Student: A tryptophan sits on a helix at this site on the SecC motif-containing protein from Thiomicrospira. What does a nanobody need to fit against it and the surrounding surface?

The target sequence is: MNPNTATTPEELMRSRYAAFERKDFDYLVMTETNPEPMDADTKVWLASLTWCRLEIISAQGQQVEFNAYHLEQGVPYCLHERSDFVQNAQGQWLYDKGEVERIKLTIGRNDPCICQSGKKFKKCCGA

The starting nanobody is: QVQLQESGGGLVQAGGSLRLSCAASGRTSSIAYMGWFRQAPGKEREFVAAVSFFSDSTYNADSVKGRFTISRDNAKNTVSLQMNSLKPEDTAVYYCAATNHMLRFSTDIDYWGQGTQVTVSS

Computed backbone of the complex, before any changes:
């Protein structure tokens, strides 16, 4: 299991995004203020997603606002969240809670890919 | 935020059925899970059932599996709990609950309804 070495809320959020990408669900659970085991159906669903890009909108104080672009069954979505973070007694940053929205995107097959690779969607995340 | 309004509670004989409904209003696009908890007199509030707004998967506590069915109407942000084969131990206040947390549906609930009484008489 990768250790939590984040020194800021933004570093923690970026490390959690990387954990979503590599499907490290134990890391996601252990970096929350109330770590509860993730149920099997949630793991299957999360594992079915393809994460394309993280965009930090703002990172101020204990709050990070971001967009996380992903695909579910080839359909592109934007996960928008304004997240709150806290420190535990050891000074480690933990994800507390957030306001989360998931917005379905309209992207044509020949449009630029949402990952900003410069490739067409159909030749990149949409392949 | 999100406001939750329950309906459908009441008095029913053991072995009978009831259907609870919960309507969400406000910023409903942020809802990740909706579901039901219950609290009997002198007991802690306990999880009953939930449905994911992302995956459409449903979850039931072991104590109600096979008897209770949760369902949603995506167009209305409404969930219903069909309760069959009711027992006196199902007597409780039933609370609609919602969370905007992708990873948790039985702890750290973000929104609660006012509750509706379900009483099952023998």
């Amino acid at each position: 299991m990768n250790p939590n070495t984040a020194t800021t809320p933004e570093e923690l959020m970026r490390s959690r995004y990387a954990a979503f990408e590599r499907k490290d669900f134990d890391y996601l659970v252990m970096t929350e203020t109330n770590p509860e085991p993730m149920d099997a159906d949630t793991k299957v669903w999360l594992a079915s997603l393809t994460w394309c890009r993280l965009e930090i909108i703002s990172a101020q104080g204990q709050q990070v606002e971001f967009n996380a672009y992903h695909l579910e069954q080839g359909v592109p979505y934007c996960l928008h969240e304004r997240s709150d973070f806290v420190q535990n007694a050891q000074g480690q940053w933990l994800y507390d809670k957030g306001e989360v929205e998931r917005i379905k995107l309209t992207i044509g097959r020949n449009d630029p890919c949402i990952c900003q690779s410069g490739k067409k969607f159909k030749k990149c995340c949409g392949a | 935020q999100v406001q939750l309004q329950e309906s459908g509670g009441g008095l029913v004989q053991a072995g009978g059925s009831l259907r609870l409904s919960c309507a969400a209003s406000g910023r409903t696009s942020s809802i990740a899970y909706m579901g039901w908890f219950r609290q009997a007199p002198g007991k802690e509030r306990e999880f009953v059932a939930a449905v994911s707004f992302f995956s459409d998967s449903t979850y039931n506590a072991d104590s109600v599996k096979g008897r209770f069915t949760i369902s949603r109407d995506n167009a209305k942000n409404t969930v219903s709990l069909q309760m069959n084969s009711l027992k006196p131990e199902d007597t409780a206040v039933y609370y609609c609950a919602a969370t905007n947390h992708m990873l948790r549906f039985s702890t750290d609930i973000d929104y609660w309804g006012q509750g509706t009484q379900v009483t099952v008489s023998s």

Tutor: Every structure and binding outcome here is computed by a prediction model, and none is measured. That tryptophan is the target's W45, and the binder's F54 and S55 in CDR2 and M102 in CDR3 rest against it. Further along CDR3, L103 touches the target's M38, and R104 forms a salt bridge with the target's E32. Numbering runs sequentially along each chain, with no antibody scheme.

Student: What does S30Y/T107I do to the starting design?

Tutor: Predicted binding is reduced. Beforehand, S30 in CDR1 only grazes the target's V100, while T107 in CDR3 lies against the target's E36. The mutant has no reliable placement, so its contacts are unknown, and this design alone cannot separate the two mutations.

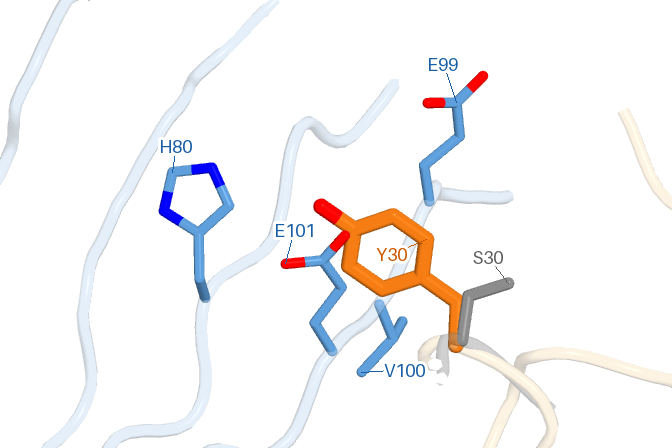
S30Y is overlaid on the earlier pose near the target's E99, V100 and E101, with the old side chain gray, the new one orange and target residues blue. Only one of the repeated predictions is pictured each time, with dashes for its possible hydrogen bonds; the discussion ignores those that don't recur across predictions.

Student: And T107I alone?

Tutor: It sharply reduces predicted binding, again leaving the pose uncertain. Isoleucine keeps threonine's branching but lacks its hydroxyl, and an all-hydrocarbon side chain may be a poor neighbor for the target's acidic E36.

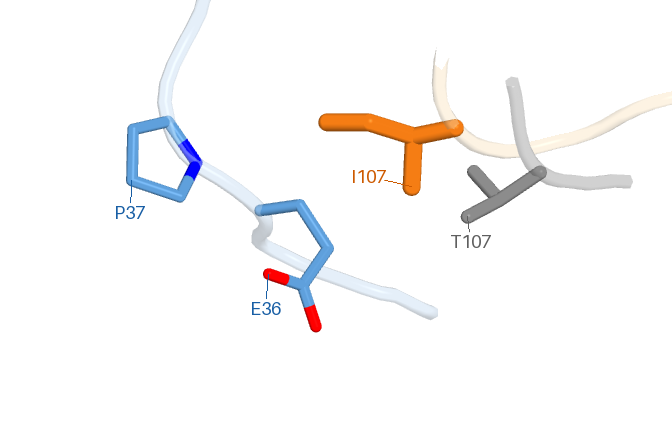
T107I is shown beside the target's E36 and P37.

Student: What about L103F, also in CDR3?

Tutor: Predicted binding is reduced relative to the start. Phenylalanine replaces the leucine that touches the target's M38 with a flat, rigid ring. Both are hydrophobic, and without a dependable pose the contacts do not explain the loss.

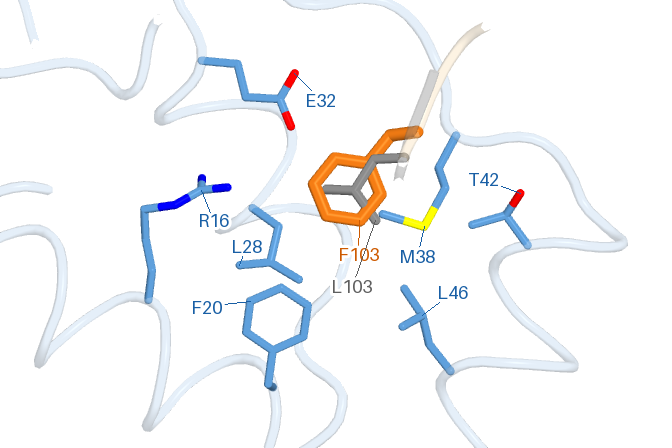
L103F appears among the target's F20, L28, M38 and L46.

Student: How does L103W/T107I fare?

Tutor: This design also has reduced predicted binding. It alters the side chains facing the target's M38 and E36, and no trustworthy pose emerges. Since T107I is harmful alone, the loss cannot be pinned on the tryptophan.

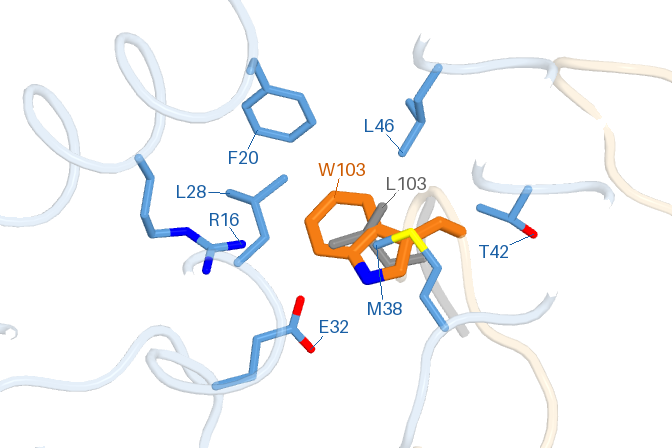
L103W is drawn with the target's F20, L28, E32 and M38.

Student: What happens with T107S?

Tutor: Predicted binding is reduced, so the start remains the running best. Serine keeps the hydroxyl but drops a methyl group, which might cost some packing against the target's E36 in this setting. The mutant's placement is too uncertain to confirm that.

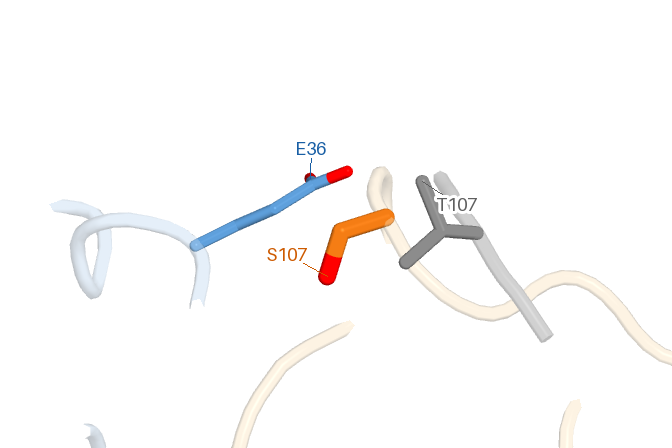
T107S is shown next to the target's E36.

Student: And S30Y/L103W?

Tutor: Predicted binding is greatly improved, and this becomes the running best. The binder's Y30 now lies along the target's E99, V100 and E101, a strand that serine hardly reaches. Its W103 keeps the contact with the target's M38, extends to L28, V29, E32 and T42, and hydrogen bonds to the E36 backbone. Tryptophan plausibly suits this partly hydrophobic patch because it combines a broad ring with an NH donor.

Elsewhere, the binder's N100 gains packing and a hydrogen bond to the backbone at the target's V100, while the binder's H101 leaves the target's Y95. Neither mutation appears alone, so the credit belongs to the pair. Each also occurs in a losing design with T107I, which suggests that a harmful partner can hide a useful change.

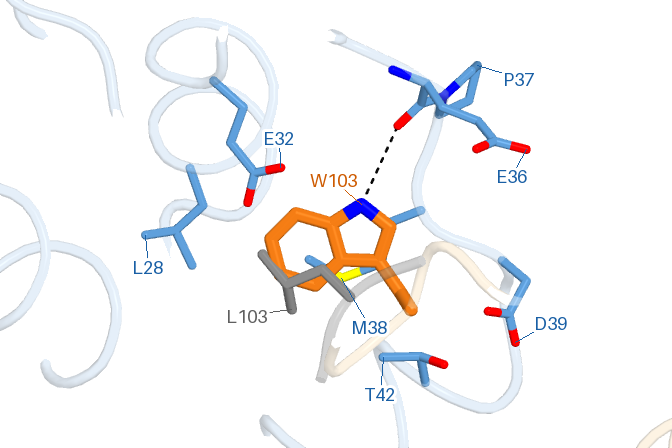
L103W is shown with the target's L28, E32, E36, M38 and T42.

Student: Building on that, what does S57Y/N100I give?

Tutor: A large reduction in predicted binding, with no reliable pose. S57 in CDR2 only brushes the target's D41, whereas N100 in CDR3 packs against the target's E99 and V100 and bonds to the latter's backbone. Isoleucine's side chain cannot make that hydrogen bond, a plausible cause, though the bulky tyrosine may contribute.

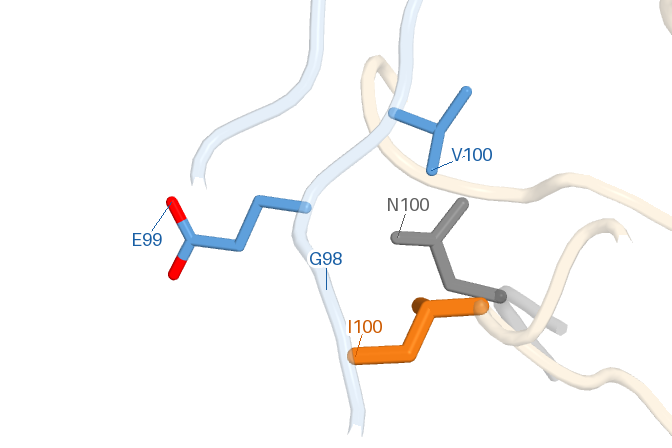
N100I is drawn beside the target's G98, E99 and V100.

Student: What about S106R?

Tutor: Predicted binding is improved, and the mutation joins the running best. Serine at this CDR3 position makes scant contact with the target's E36. Arginine packs against that glutamate, hydrogen bonds to it through its own backbone, and forms a salt bridge with the target's D39. A long, positive side chain seems well matched to this acidic loop. Nearby, the binder's M102 trades the target's F20 for W51, and the binder's W103 picks up F20.

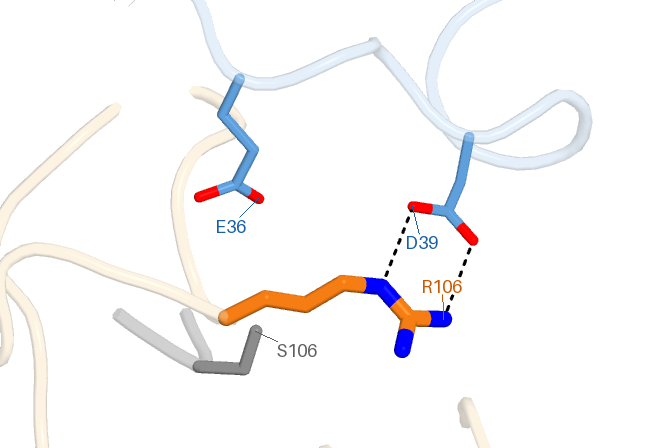
S106R appears with the target's E36 and D39.

Student: How does N100M/W103I compare?

Tutor: Predicted binding is strongly reduced, and the complex cannot be placed with confidence. Methionine lacks the amide that bonds to the target's V100 backbone. Isoleucine is probably too small to span the target's F20, L28, V29 and M38 as tryptophan does. Either loss could matter.

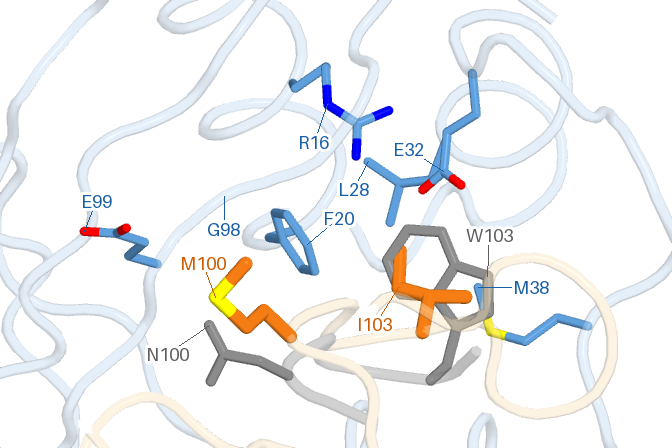
W103I and N100M are shown with the target's F20, L28, M38, G98 and E99.

Student: And W103L/R104L?

Tutor: Here too predicted binding is greatly reduced, with the new contacts unresolved. The binder gives up its large ring along with R104, which pairs with the target's E32 and bonds to the backbone of the target's N34. Leucine supplies neither that breadth nor that charge, but the two effects cannot be separated here.

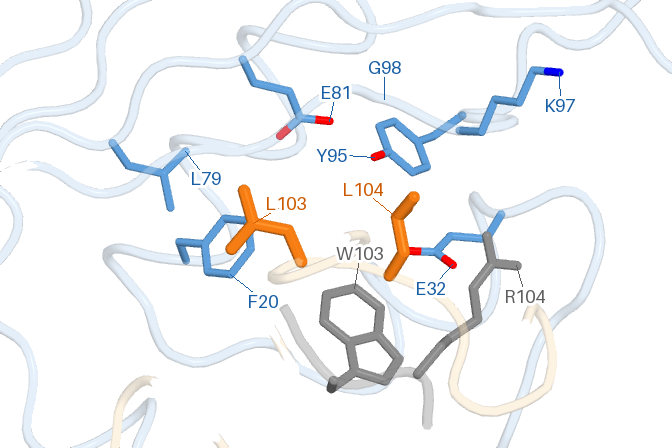
W103L and R104L are overlaid on the earlier pose, with the target's F20, E32, L79 and Y95.

Student: What comes of F54W/T107S?

Tutor: The pair improves predicted binding, and both mutations are carried forward. In CDR2, F54 touches the target's W45 and R102. W54 keeps that packing and adds the target's L79 and V100, though a backbone hydrogen bond to R102 disappears. The larger ring may cover this hydrophobic surface better.

The binder's S107 retains the hydrogen bonds to the target's E36 that threonine makes by this stage, but loses the one to N34. The binder's R104 also lets go of the target's E32 and N34. Since T107S alone sets the starting design back, it could be either helpful in this new setting or a cost that W54 outweighs.

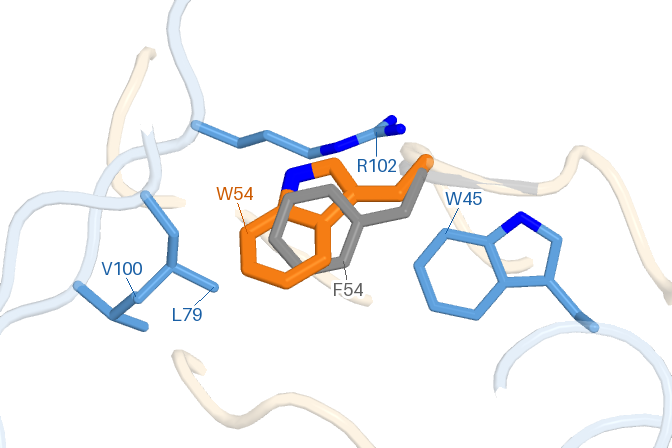
F54W is drawn among the target's W45, L79, V100 and R102.

Student: What does R106Y/D108Q do?

Tutor: Predicted binding is reduced. The binder's Y106 keeps arginine's contacts with the target's E36 but cannot form the salt bridge to D39. Further along CDR3, Q108 still hydrogen bonds to the target's N34 but loses aspartate's packing there. The missing positive charge is a likely contributor, although both mutations are involved and contacts elsewhere rearrange too.

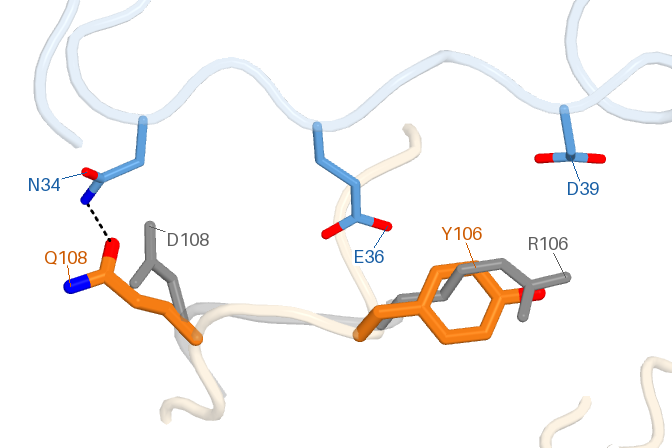
R106Y and D108Q appear beside the target's N34, E36 and D39.

Student: Suppose W54F/W103L restores the original residues at those positions?

Tutor: Then predicted binding is sharply reduced. The binder's F54 no longer reaches the target's L79. Its L103 touches the target's L28, M38 and L46, but lacks tryptophan's contacts with F20, V29 and E32 and its bond to the E36 backbone. The binder's R104 regains its salt bridge without rescuing the design, which suggests that the larger rings, taken together, matter more.

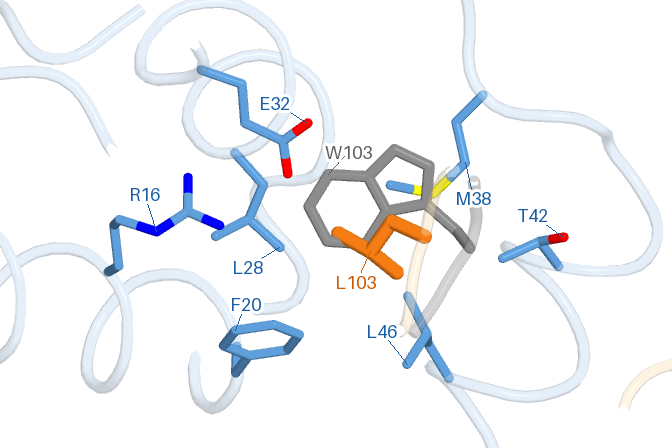
W103L is shown with the target's F20, L28, E32, M38 and L46.

Student: How about W103F/R104Y?

Tutor: That design shows a large reduction in predicted binding. The binder's F103 covers much of the same patch, adds the target's L46, and makes backbone hydrogen bonds to the target's D39 and T42. However, it loses the target's V29 and the bond to the E36 backbone. The binder's Y104 rests on E36 just as arginine does, and in CDR1, S29 parts from the target's E101. An aromatic ring at 103 may not be enough, but the charge lost at 104 could also be responsible.

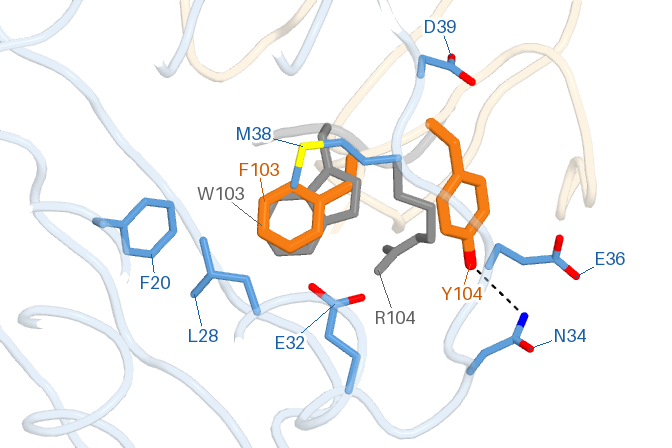
W103F and R104Y are drawn with the target's F20, L28, E32, E36, M38 and D39.

Student: And N100L by itself?

Tutor: Predicted binding is greatly reduced. Asparagine lies against the target's E99 and V100 and bonds to the V100 backbone, whereas leucine merely skims the target's K97. The whole binder shifts, and its S29 loses the target's E101. The two side chains are similar in size, so the polar amide probably helps hold the binder against this strand.

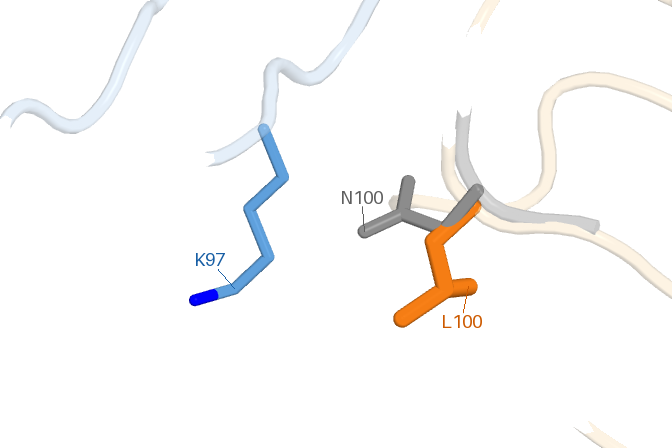
N100L is shown near the target's K97, with the old binder overlaid on the new pose.

Student: Which design is best overall?

Tutor: The one carrying S30Y/F54W/L103W/S106R/T107S. Its predicted binding is greatly improved over the start, and its interface is modelled with confidence.

Its sequence is: QVQLQESGGGLVQAGGSLRLSCAASGRTSYIAYMGWFRQAPGKEREFVAAVSFWSDSTYNADSVKGRFTISRDNAKNTVSLQMNSLKPEDTAVYYCAATNHMWRFRSDIDYWGQGTQVTVSS

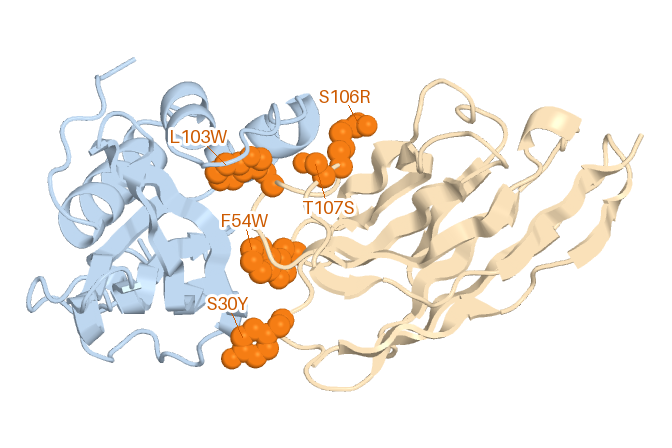
The whole final complex shows the target in pale blue and the binder in pale orange, with side chains that differ from the start as orange spheres.

Student: So what does this target want from a binder?

Tutor: The predictions favor large aromatic side chains: W103 against the target's F20, L28, V29 and M38, W54 against its W45 and L79, and Y30 along its strand from E99 to E101. Those gains come from paired mutations, so their individual shares are uncertain. Single mutations support an amide at binder position 100 for the target's V100 backbone and arginine at 106 for the target's E36 and D39. A small hydroxyl side chain at binder position 107 appears to suit E36 as well.

The predictions argue against hydrophobic replacements for the binder's N100 and against isoleucine at 107. Designs that shrink W103 or remove the charge at 106 also fare worse. Overall, they favor broad rings over the hydrophobic patches, with polar groups kept wherever the target offers backbone or acidic side chains.